# Finding a grip on MarR: a walk along the interface

Our target is MarR, a DNA-binding transcriptional repressor from Alphaproteobacteria.

Target sequence: MPVASSKSVSESGIASLLEHLSRMIHSEGHTAGLYPAQWTALRYFARADQPSRTTAELSRFQGMRIGPVARTVRTLVEKGYLERRPNPRSKRADFLEVTPDGRALLEDDPLNNLASLLEQIPADEKRTFAEVLERIILLMFQTGEGLIVDEQDDSAKRRRPQPERRAS

Starting binder: MSEEEKEKLEKRRKELMNEIREVLKELEKKAKTEEDKREVKVLWARYGLLIFPYFGEASKETIKRLEKLLKDARKKLAQ

Structure prediction before any mutation:
Amino acid sequence: MPVASSKSVSESGIASLLEHLSRMIHSEGHTAGLYPAQWTALRYFARADQPSRTTAELSRFQGMRIGPVARTVRTLVEKGYLERRPNPRSKRADFLEVTPDGRALLEDDPLNNLASLLEQIPADEKRTFAEVLERIILLMFQTGEGLIVDEQDDSAKRRRPQPERRAS
Amino acid sequence: MSEEEKEKLEKRRKELMNEIREVLKELEKKAKTEEDKREVKVLWARYGLLIFPYFGEASKETIKRLEKLLKDARKKLAQ
Repeated sequence: MPVASSKSVSESGIASLLEHLSRMIHSEGHTAGLYPAQWTALRYFARADQPSRTTAELSRFQGMRIGPVARTVRTLVEKGYLERRPNPRSKRADFLEVTPDGRALLEDDPLNNLASLLEQIPADEKRTFAEVLERIILLMFQTGEGLIVDEQDDSAKRRRPQPERRAS
Repeated sequence: MSEEEKEKLEKRRKELMNEIREVLKELEKKAKTEEDKREVKVLWARYGLLIFPYFGEASKETIKRLEKLLKDARKKLAQ
């Protein structure tokens, strides 16, 4: 009764595997108390060349609105993992640099363990996998439906003075 | 690959990265429709995937992909 092998893995099955892997990566715990978005930002600034080390460039990299990304960057600066440096081109965008404390945190980055495990996978399979991941990411950007889109500028509406309602 | 050849490829890579960023920022300024904005986001995504070295093969392939991205971006800007 070889029922289990008659079909390839479904698209929904693949999507579920990606979600499961994502949970495993993030479930390693954030001993420094960082959320996934904060980890992603820290990793980005640690690897980006200097011209790309801005909030705007991170926003473009993540496909996210500038407001939430700026908040993430501010939190990392407040925690002492990033620091601002003047941008000589004066586009009102500081460069962000990873501090010694930020680099120390990255020494224990859970992604280091995953990268180590990937050494056990044949190079051809890793190359194909990387290409598929790239294609998935681009498809998500192309549709826009899978990303937060700032079409109505909802952040601007939320910046309007709201009634300082009373917490009862 | 010789050390000289690696240095030339890295210099070219940085030049392409700078040129691409400038074109994409200009496209952002000109984008008016939601379709245009989405297309610009896709171009930025292609750029981001190329600026982190996770392809194990030669920088020559990365250079070719960056050159194509720059060509596509310039073509869009000229429209």

Every structure here, and every effect on binding, comes out of a structure prediction model's scoring of the interface; nothing is measured.

## Helix 2 and the loop that follows it

The first mutant carries two substitutions, R38->K and F55->W. In the starting binder, R38 sits in helix 2, lies against the target's Q142 and T143, and hydrogen-bonds to the backbone of T143. F55, in the loop after helix 2, only brushes the target's E134. Against the target, R38->K with F55->W makes for an unchanged binder, by prediction. K38 now reaches the backbone of Q142 instead, while W55 swings to the target's R47 and A48. Lysine keeps the positive charge, which may be enough at position 38. The start remains the incumbent.

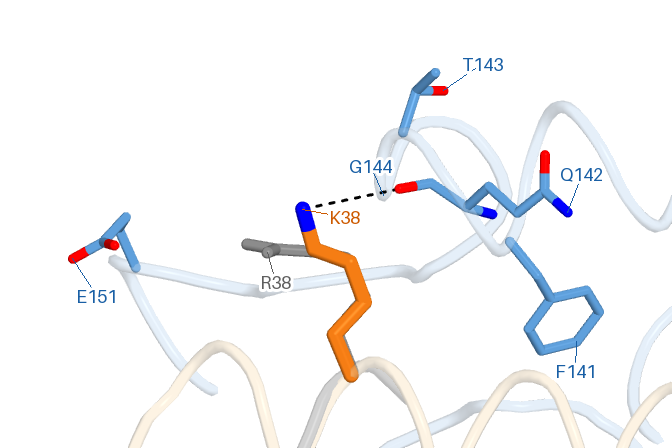
Close-up of R38->K, with the old side chain gray, the new one orange, and the target's F141, Q142, T143, G144 and E151 blue. Each close-up shows one of several predicted models, with close polar atoms joined by dashes; the discussion ignores those that don't recur across predictions.

The next mutant pairs A45->F with F52->I. A45, in helix 2, rests on the target's F141. F52, in the loop, sits against the target's Y44, R47 and F61. Take A45->F plus F52->I as the mutant and the incumbent as the reference: the mutant is predicted worse. F45 gains contacts, adding I137 and L138 to F141, yet I52 keeps only F61, and the binder's R38 loses Q142. Perhaps the flat aromatic ring matters at 52, or perhaps the bulk at 45 hurts; the pair can't tell us which. The incumbent stays.

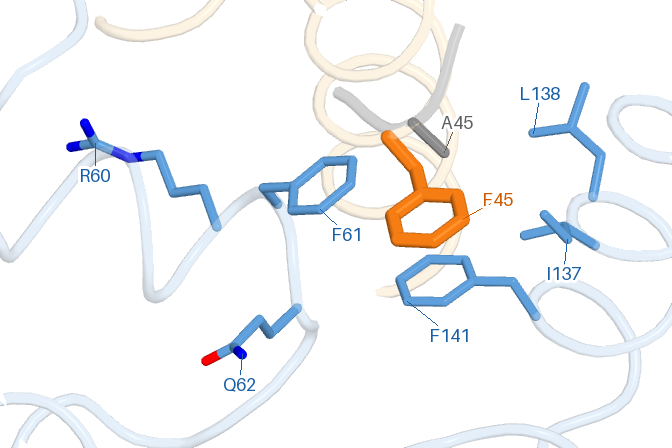
Close-up of A45->F, with the target's R60, F61, Q62, I137, L138 and F141.

Now a single substitution, K41->R. K41 is in helix 2 and has only light contact with the target's F141 and I148. K41->R probably makes no difference to binding, according to the model. R41 touches F141 and G144 just as lightly. The charge is the same and the grip is no firmer, so a flat result is reasonable. We keep the incumbent.

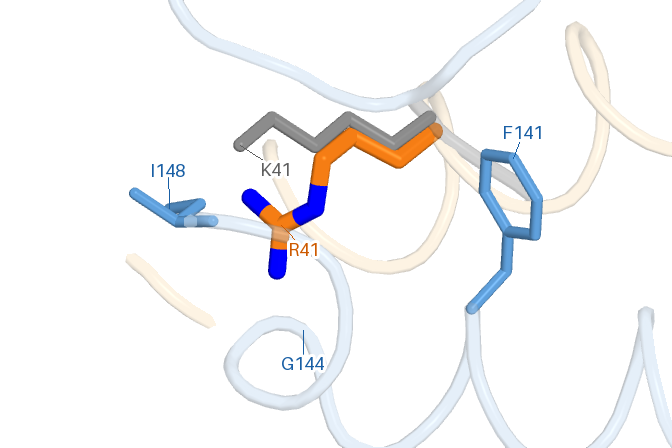
Close-up of K41->R, with the target's F141, G144 and I148.

## The far end of helix 2, helix 3 and helix 1

Next come Y47->D and R65->H together. Y47, in helix 2, just meets the target's S52. R65, in helix 3, forms a salt bridge with the target's E134. Here's what the pair is predicted to do to this binder: it lowers affinity. Neither D47 nor H65 holds a steady contact with the target, although the binder's R21 picks up a hydrogen bond to S52. The lost salt bridge may contribute, but so may the lost tyrosine, and this mutant doesn't separate them. The incumbent is unchanged.

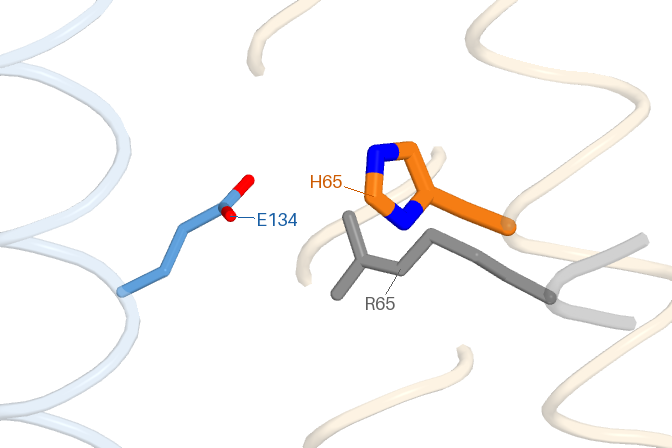
Close-up of R65->H, with the target's E134.

Back in the loop, we try F55->L, starting again from a phenylalanine that only brushes E134. The F55->L variant's affinity for the target is maintained, by prediction. L55 settles against the target's A130. One greasy side chain replaces another, which may be why little changes. The incumbent carries on.

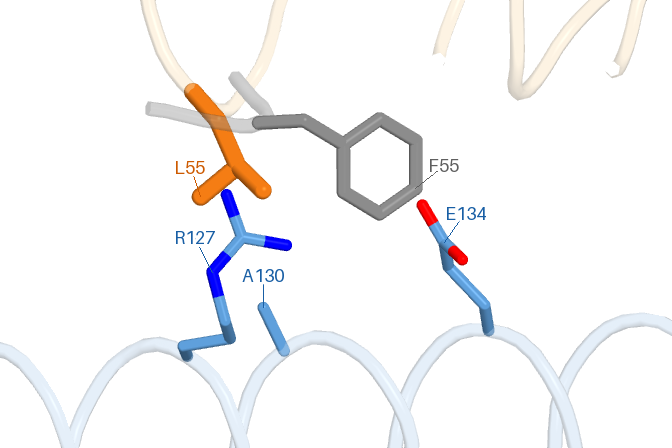
Close-up of F55->L, with the target's R127, A130 and E134.

The next mutant combines K25->Q and R65->N. K25, in helix 1, lies loosely near the target's E57 and R60, and R65 again has its salt bridge with E134. Against the target, K25->Q with R65->N makes for an unchanged binder, the model predicts. Q25 keeps a light touch on R60, N65 has no steady contact, and the binder's F55 moves onto E134. So the salt bridge from helix 3 can go, at least in this company, without a predicted cost. That makes it harder to blame its loss alone for the result of Y47->D with R65->H. The incumbent stays where it is.

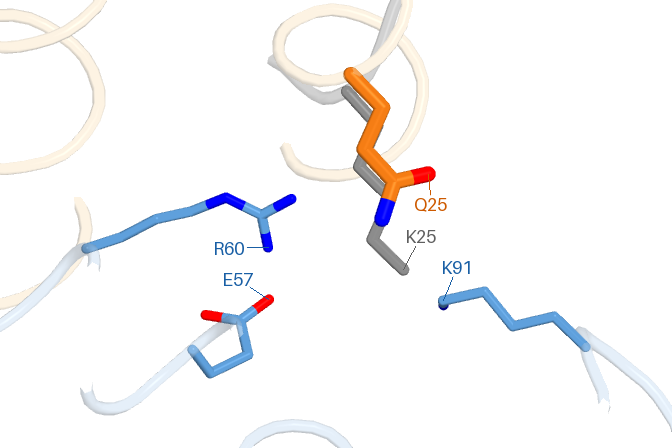
Close-up of K25->Q, with the target's E57, R60 and K91.

Position 55 once more, this time F55->H. The phenylalanine we replace still has only that faint contact with E134. With F55->H as the mutant and the incumbent as the reference, the two are predicted equivalent. H55 finds no steady partner on the target, and the binder's F52 lets go of Y44. A side chain that contributes little can probably be swapped cheaply. No change of incumbent.

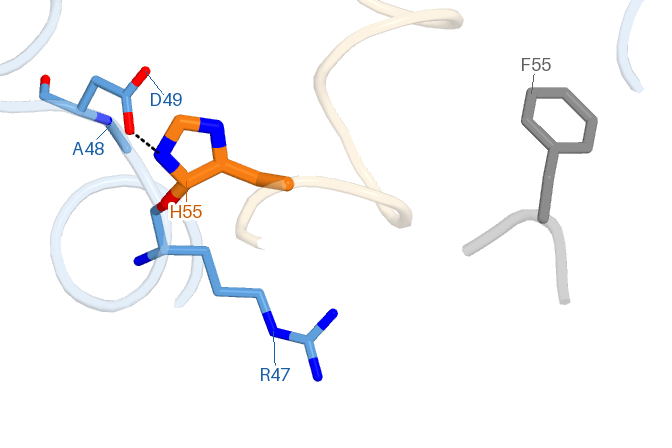
Close-up of F55->H, the old binder laid onto the new pose, with the target's R47, A48 and D49.

Now to helix 1 and E22->D. E22 makes no steady contact with the target. E22->D probably makes no difference to binding, in the model's view. D22 makes no steady contact either, though the neighboring R21 gains a hydrogen bond to the target's S52. The charge is kept and the site is idle, so a flat result fits. The incumbent holds.

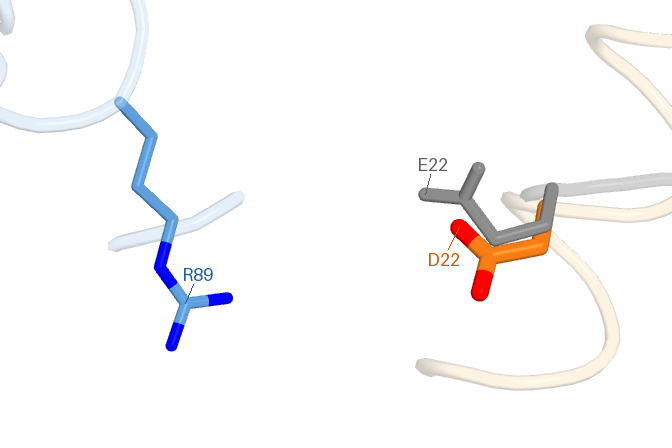
Close-up of E22->D, with the target's R89.

One helical turn or so further on, we make E28->D. E28 lies against the target's R60 and forms a salt bridge with it. Here's what E28->D is predicted to do to this binder: it keeps affinity unchanged. D28 still makes the salt bridge to R60, even though it is a shorter side chain. Keeping the negative charge opposite an arginine is the likely reason. We go on with the same incumbent.

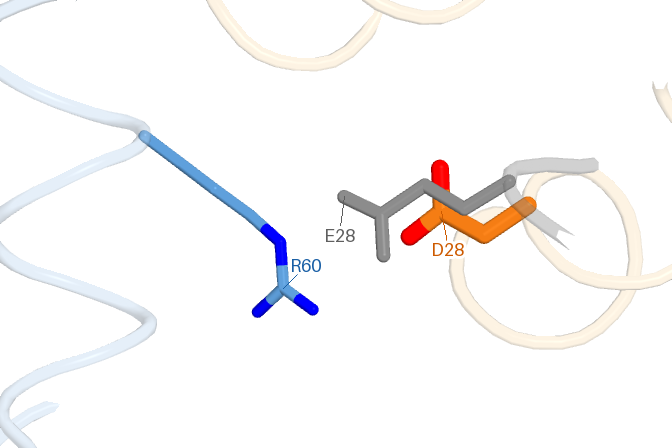
Close-up of E28->D, with the target's R60.

## Returning to the middle of helix 2, then helix 1

This mutant has K41->W and A45->F, both in helix 2. K41 has its light contacts with F141 and I148, and A45 rests on F141. The K41->W, A45->F variant's predicted affinity for the target decreases. W41 finds the target's L147, and F45 spreads over I137, L138 and F141, but the binder's L49 loses its contacts with I137 and L138. The large new ring at 45 may be displacing a leucine that was already doing that job. Still, two edits came together, so neither can be singled out. The incumbent remains.

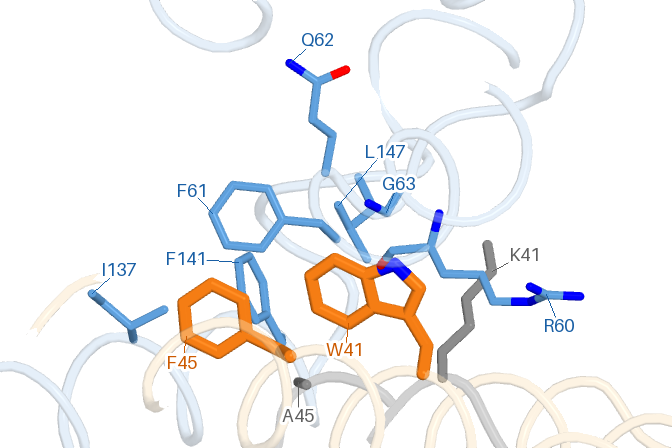
Close-up of K41->W and A45->F, with the target's R60, F61, Q62, G63, I137, F141 and L147.

Position 22 returns, now as E22->L. The glutamate still has no steady target contact. Against the target, E22->L makes for an unchanged binder, by prediction. L22 touches nothing steadily, and the binder's R38 loses Q142. Here even the charge goes, which suggests that the site simply sits outside the interface. The incumbent is kept.

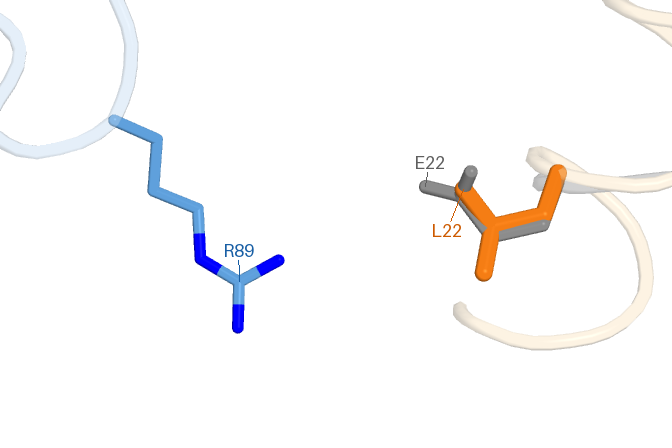
Close-up of E22->L, with the target's R89.

Next door is R21->M. R21, in helix 1, leans on the target's P51. Set the R21->M mutant beside the incumbent as reference, and the prediction is equivalent. M21 makes faint contacts with P51, S52 and E57. Methionine is also long, and it may cover the same patch well enough without the charge. The incumbent goes forward.

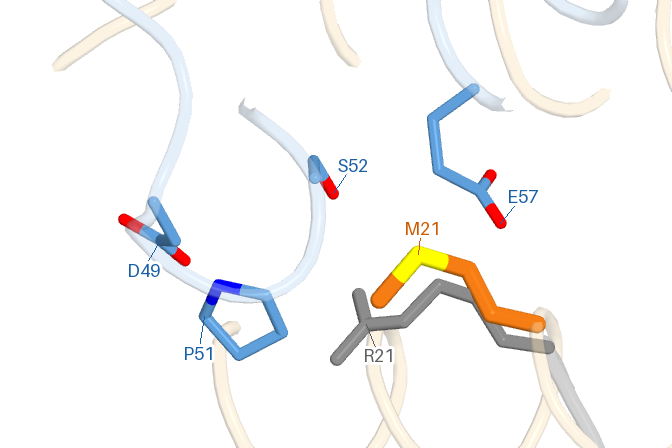
Close-up of R21->M, with the target's D49, P51, S52 and E57.

## Helix 2 and its loop, side by side

Here K41->R comes back, joined by Y54->R. K41 still has only light contact with F141 and I148, and Y54, in the loop, just grazes the target's A130. K41->R with Y54->R probably improves binding, the model says. R41 now hydrogen-bonds to the backbone of the target's G63 and E145 and rests on G63, F141 and G144. R54 lies against A130 and E134, with salt bridges to E131 and E134. Elsewhere, the binder's R21 reaches E57, E28 reaches I148, and E34 hydrogen-bonds to the backbone of G146, while V42 loses F141. Since K41->R alone is predicted neutral, the gain seems to need Y54->R, by itself or in partnership; an arginine facing two acidic residues is sensible chemistry. This double mutant becomes the incumbent, so R41 and R54 are carried forward.

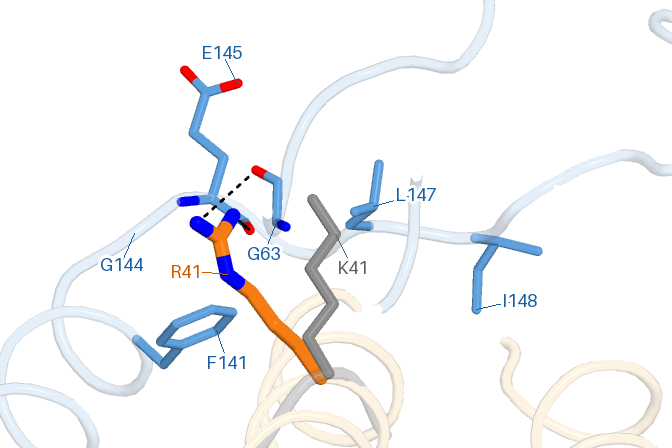
Close-up of K41->R, with the target's G63, F141, G144, E145, L147 and I148.

On that new background we test R21->H with A45->W. R21 now touches P51 and E57 and has a salt bridge with E57; A45 rests on F141. Here's what the pair is predicted to do to this binder: it lowers affinity, and by a lot. H21 keeps a hydrogen bond to E57, and W45 covers L138 and F141. But E28 and K37 both lose I148, and E34 loses the backbone of G146. A bulky ring at 45 may be pushing the helix off its neighbors' contacts, though the change at 21 could share the blame. The incumbent stays.

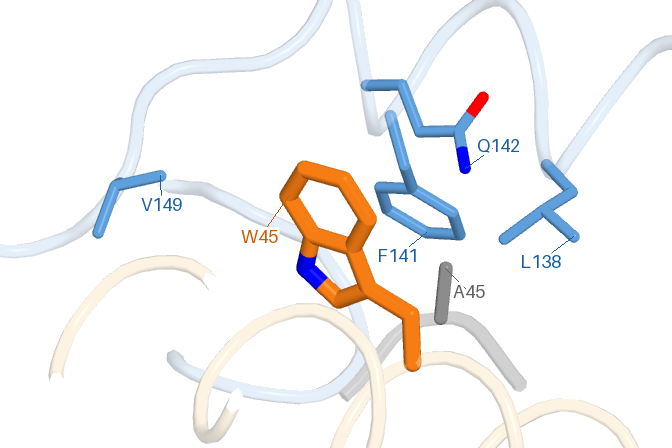
Close-up of A45->W, with the target's L138, F141, Q142 and V149.

Now R46->L and P53->L. R46, in helix 2, lies along the target's L138, and P53, in the loop, has a slight contact with R47. The R46->L, P53->L variant's predicted affinity for the target decreases sharply. L46 still sits on L138, and L53 finds E134. Meanwhile K25 loses its salt bridge with E57, E28 loses I148, and R21 ends up near the target's R89, like charge facing like. The local contacts at 46 survive, so they don't explain the size of the drop. The incumbent is retained.

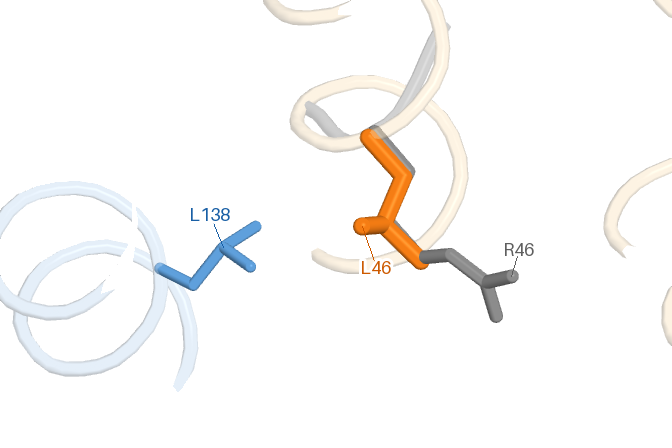
Close-up of R46->L, with the target's L138.

The next mutant joins F52->V and P53->W. F52 now rests on the target's R43, R47 and F61, and P53 has its slight contact with R47. Against the target, F52->V with P53->W makes for a worse binder, by prediction. V52 meets Y44 and F61, and its own backbone hydrogen-bonds to R47; W53 finds no steady contact. V42 regains F141, but E28 loses I148 and E34 loses the backbone of G146. Valine is smaller and has no ring, which may leave this pocket less well filled, though P53->W is a possible culprit too. We stay with the incumbent.

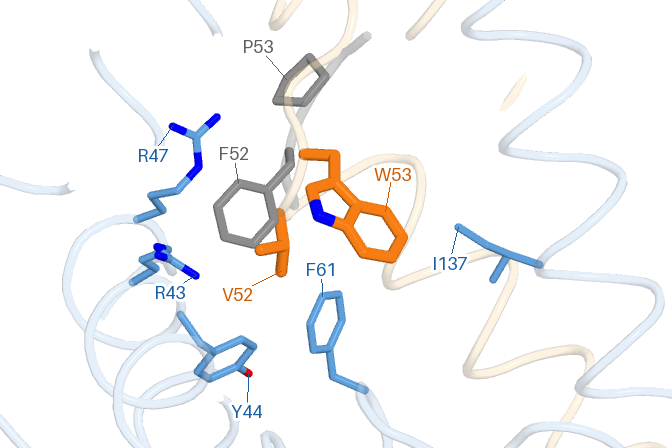
Close-up of F52->V and P53->W, with the target's R43, Y44, R47, F61 and I137.

R46 gets a substitution of its own, R46->T. As before, the arginine lies along L138. With R46->T as the mutant and the incumbent as the reference, the mutant is predicted far worse. T46 only skims L138, and R21 loses E57, E28 loses I148, and E34 loses the backbone of G146. Both replacements at 46 remove a long, positively charged side chain, so that may be what matters, even though no charged partner on the target shows up. The incumbent is untouched.

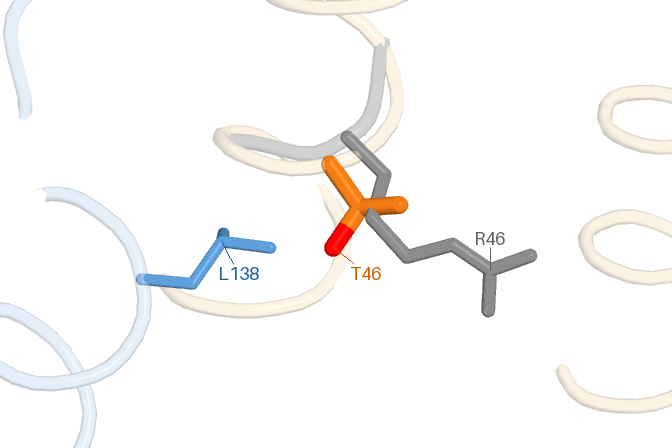
Close-up of R46->T, with the target's L138.

And A45->G, alone. A45 rests on F141. A45->G probably improves binding, the model predicts. G45 has only faint contact with L138 and F141, and R41 gives up F141. Around it, E28 and K37 shift from I148 to L147, and E34 now lies against E145. The smallest side chain may simply leave the helix more room to settle. G45 joins R41 and R54, and this mutant is the new incumbent.

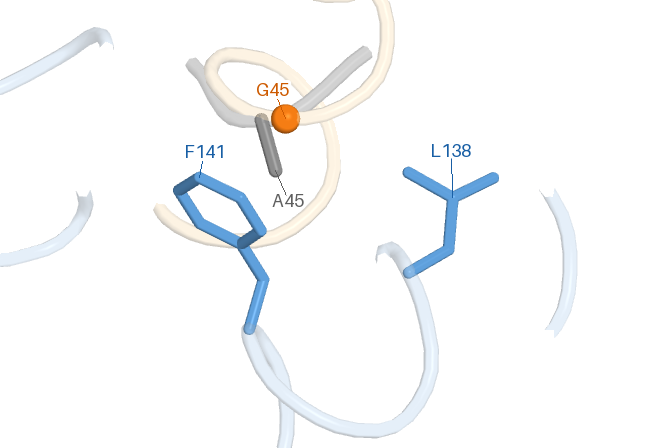
Close-up of A45->G, with the target's L138 and F141.

## The finished binder

That incumbent is the overall best: the start plus K41->R, Y54->R and A45->G, predicted far better than where we began.

Final binder: MSEEEKEKLEKRRKELMNEIREVLKELEKKAKTEEDKREVRVLWGRYGLLIFPRFGEASKETIKRLEKLLKDARKKLAQ

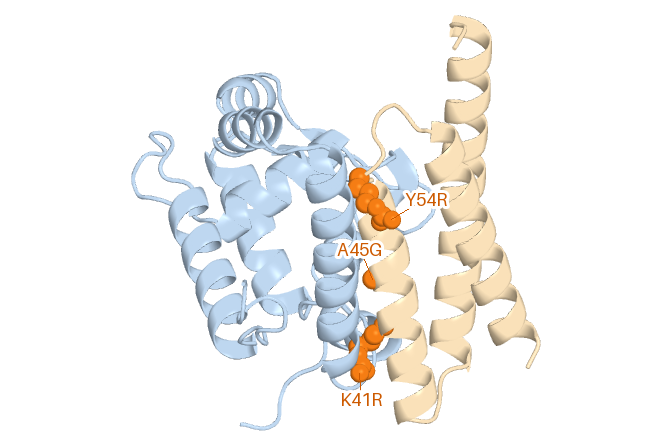
The whole final complex, target pale blue and binder pale orange, with the side chains that differ from the start as orange spheres.

## What this target wants from a binder

The predictions favor a helix 2 that lies close, with little bulk at its middle. At position 45, glycine is the one change tested alone, and it helps; phenylalanine and tryptophan appear only in mutants that do worse, always with a partner edit. So keep 45 small, and avoid large rings there.

Position 46 favors arginine. Threonine alone is costly, and leucine is costly in a pair, for reasons the contacts only partly show.

Position 52 seems to want an aromatic ring against the target's R43, Y44, R47 and F61. Isoleucine and valine both sit in worse mutants, but neither was tried alone. The same caution covers P53, whose two replacements both came in losing pairs.

The target's acidic E131 and E134 welcome positive charge from the loop, as R54 suggests. Arginine at 41 suits the backbone around G144 to G146, though it shows no benefit without R54. On helix 1, a negative side chain at 28 answers the target's R60, and aspartate serves as well as glutamate.

Other places look forgiving. Position 55 accepts leucine or histidine, and 22 takes nearly anything tried. R21->M is neutral on the starting background, but that was before R21 gained its salt bridge with E57. R65 can lose its salt bridge in one pair without cost, while Y47->D is best avoided until it is tested apart from R65->H.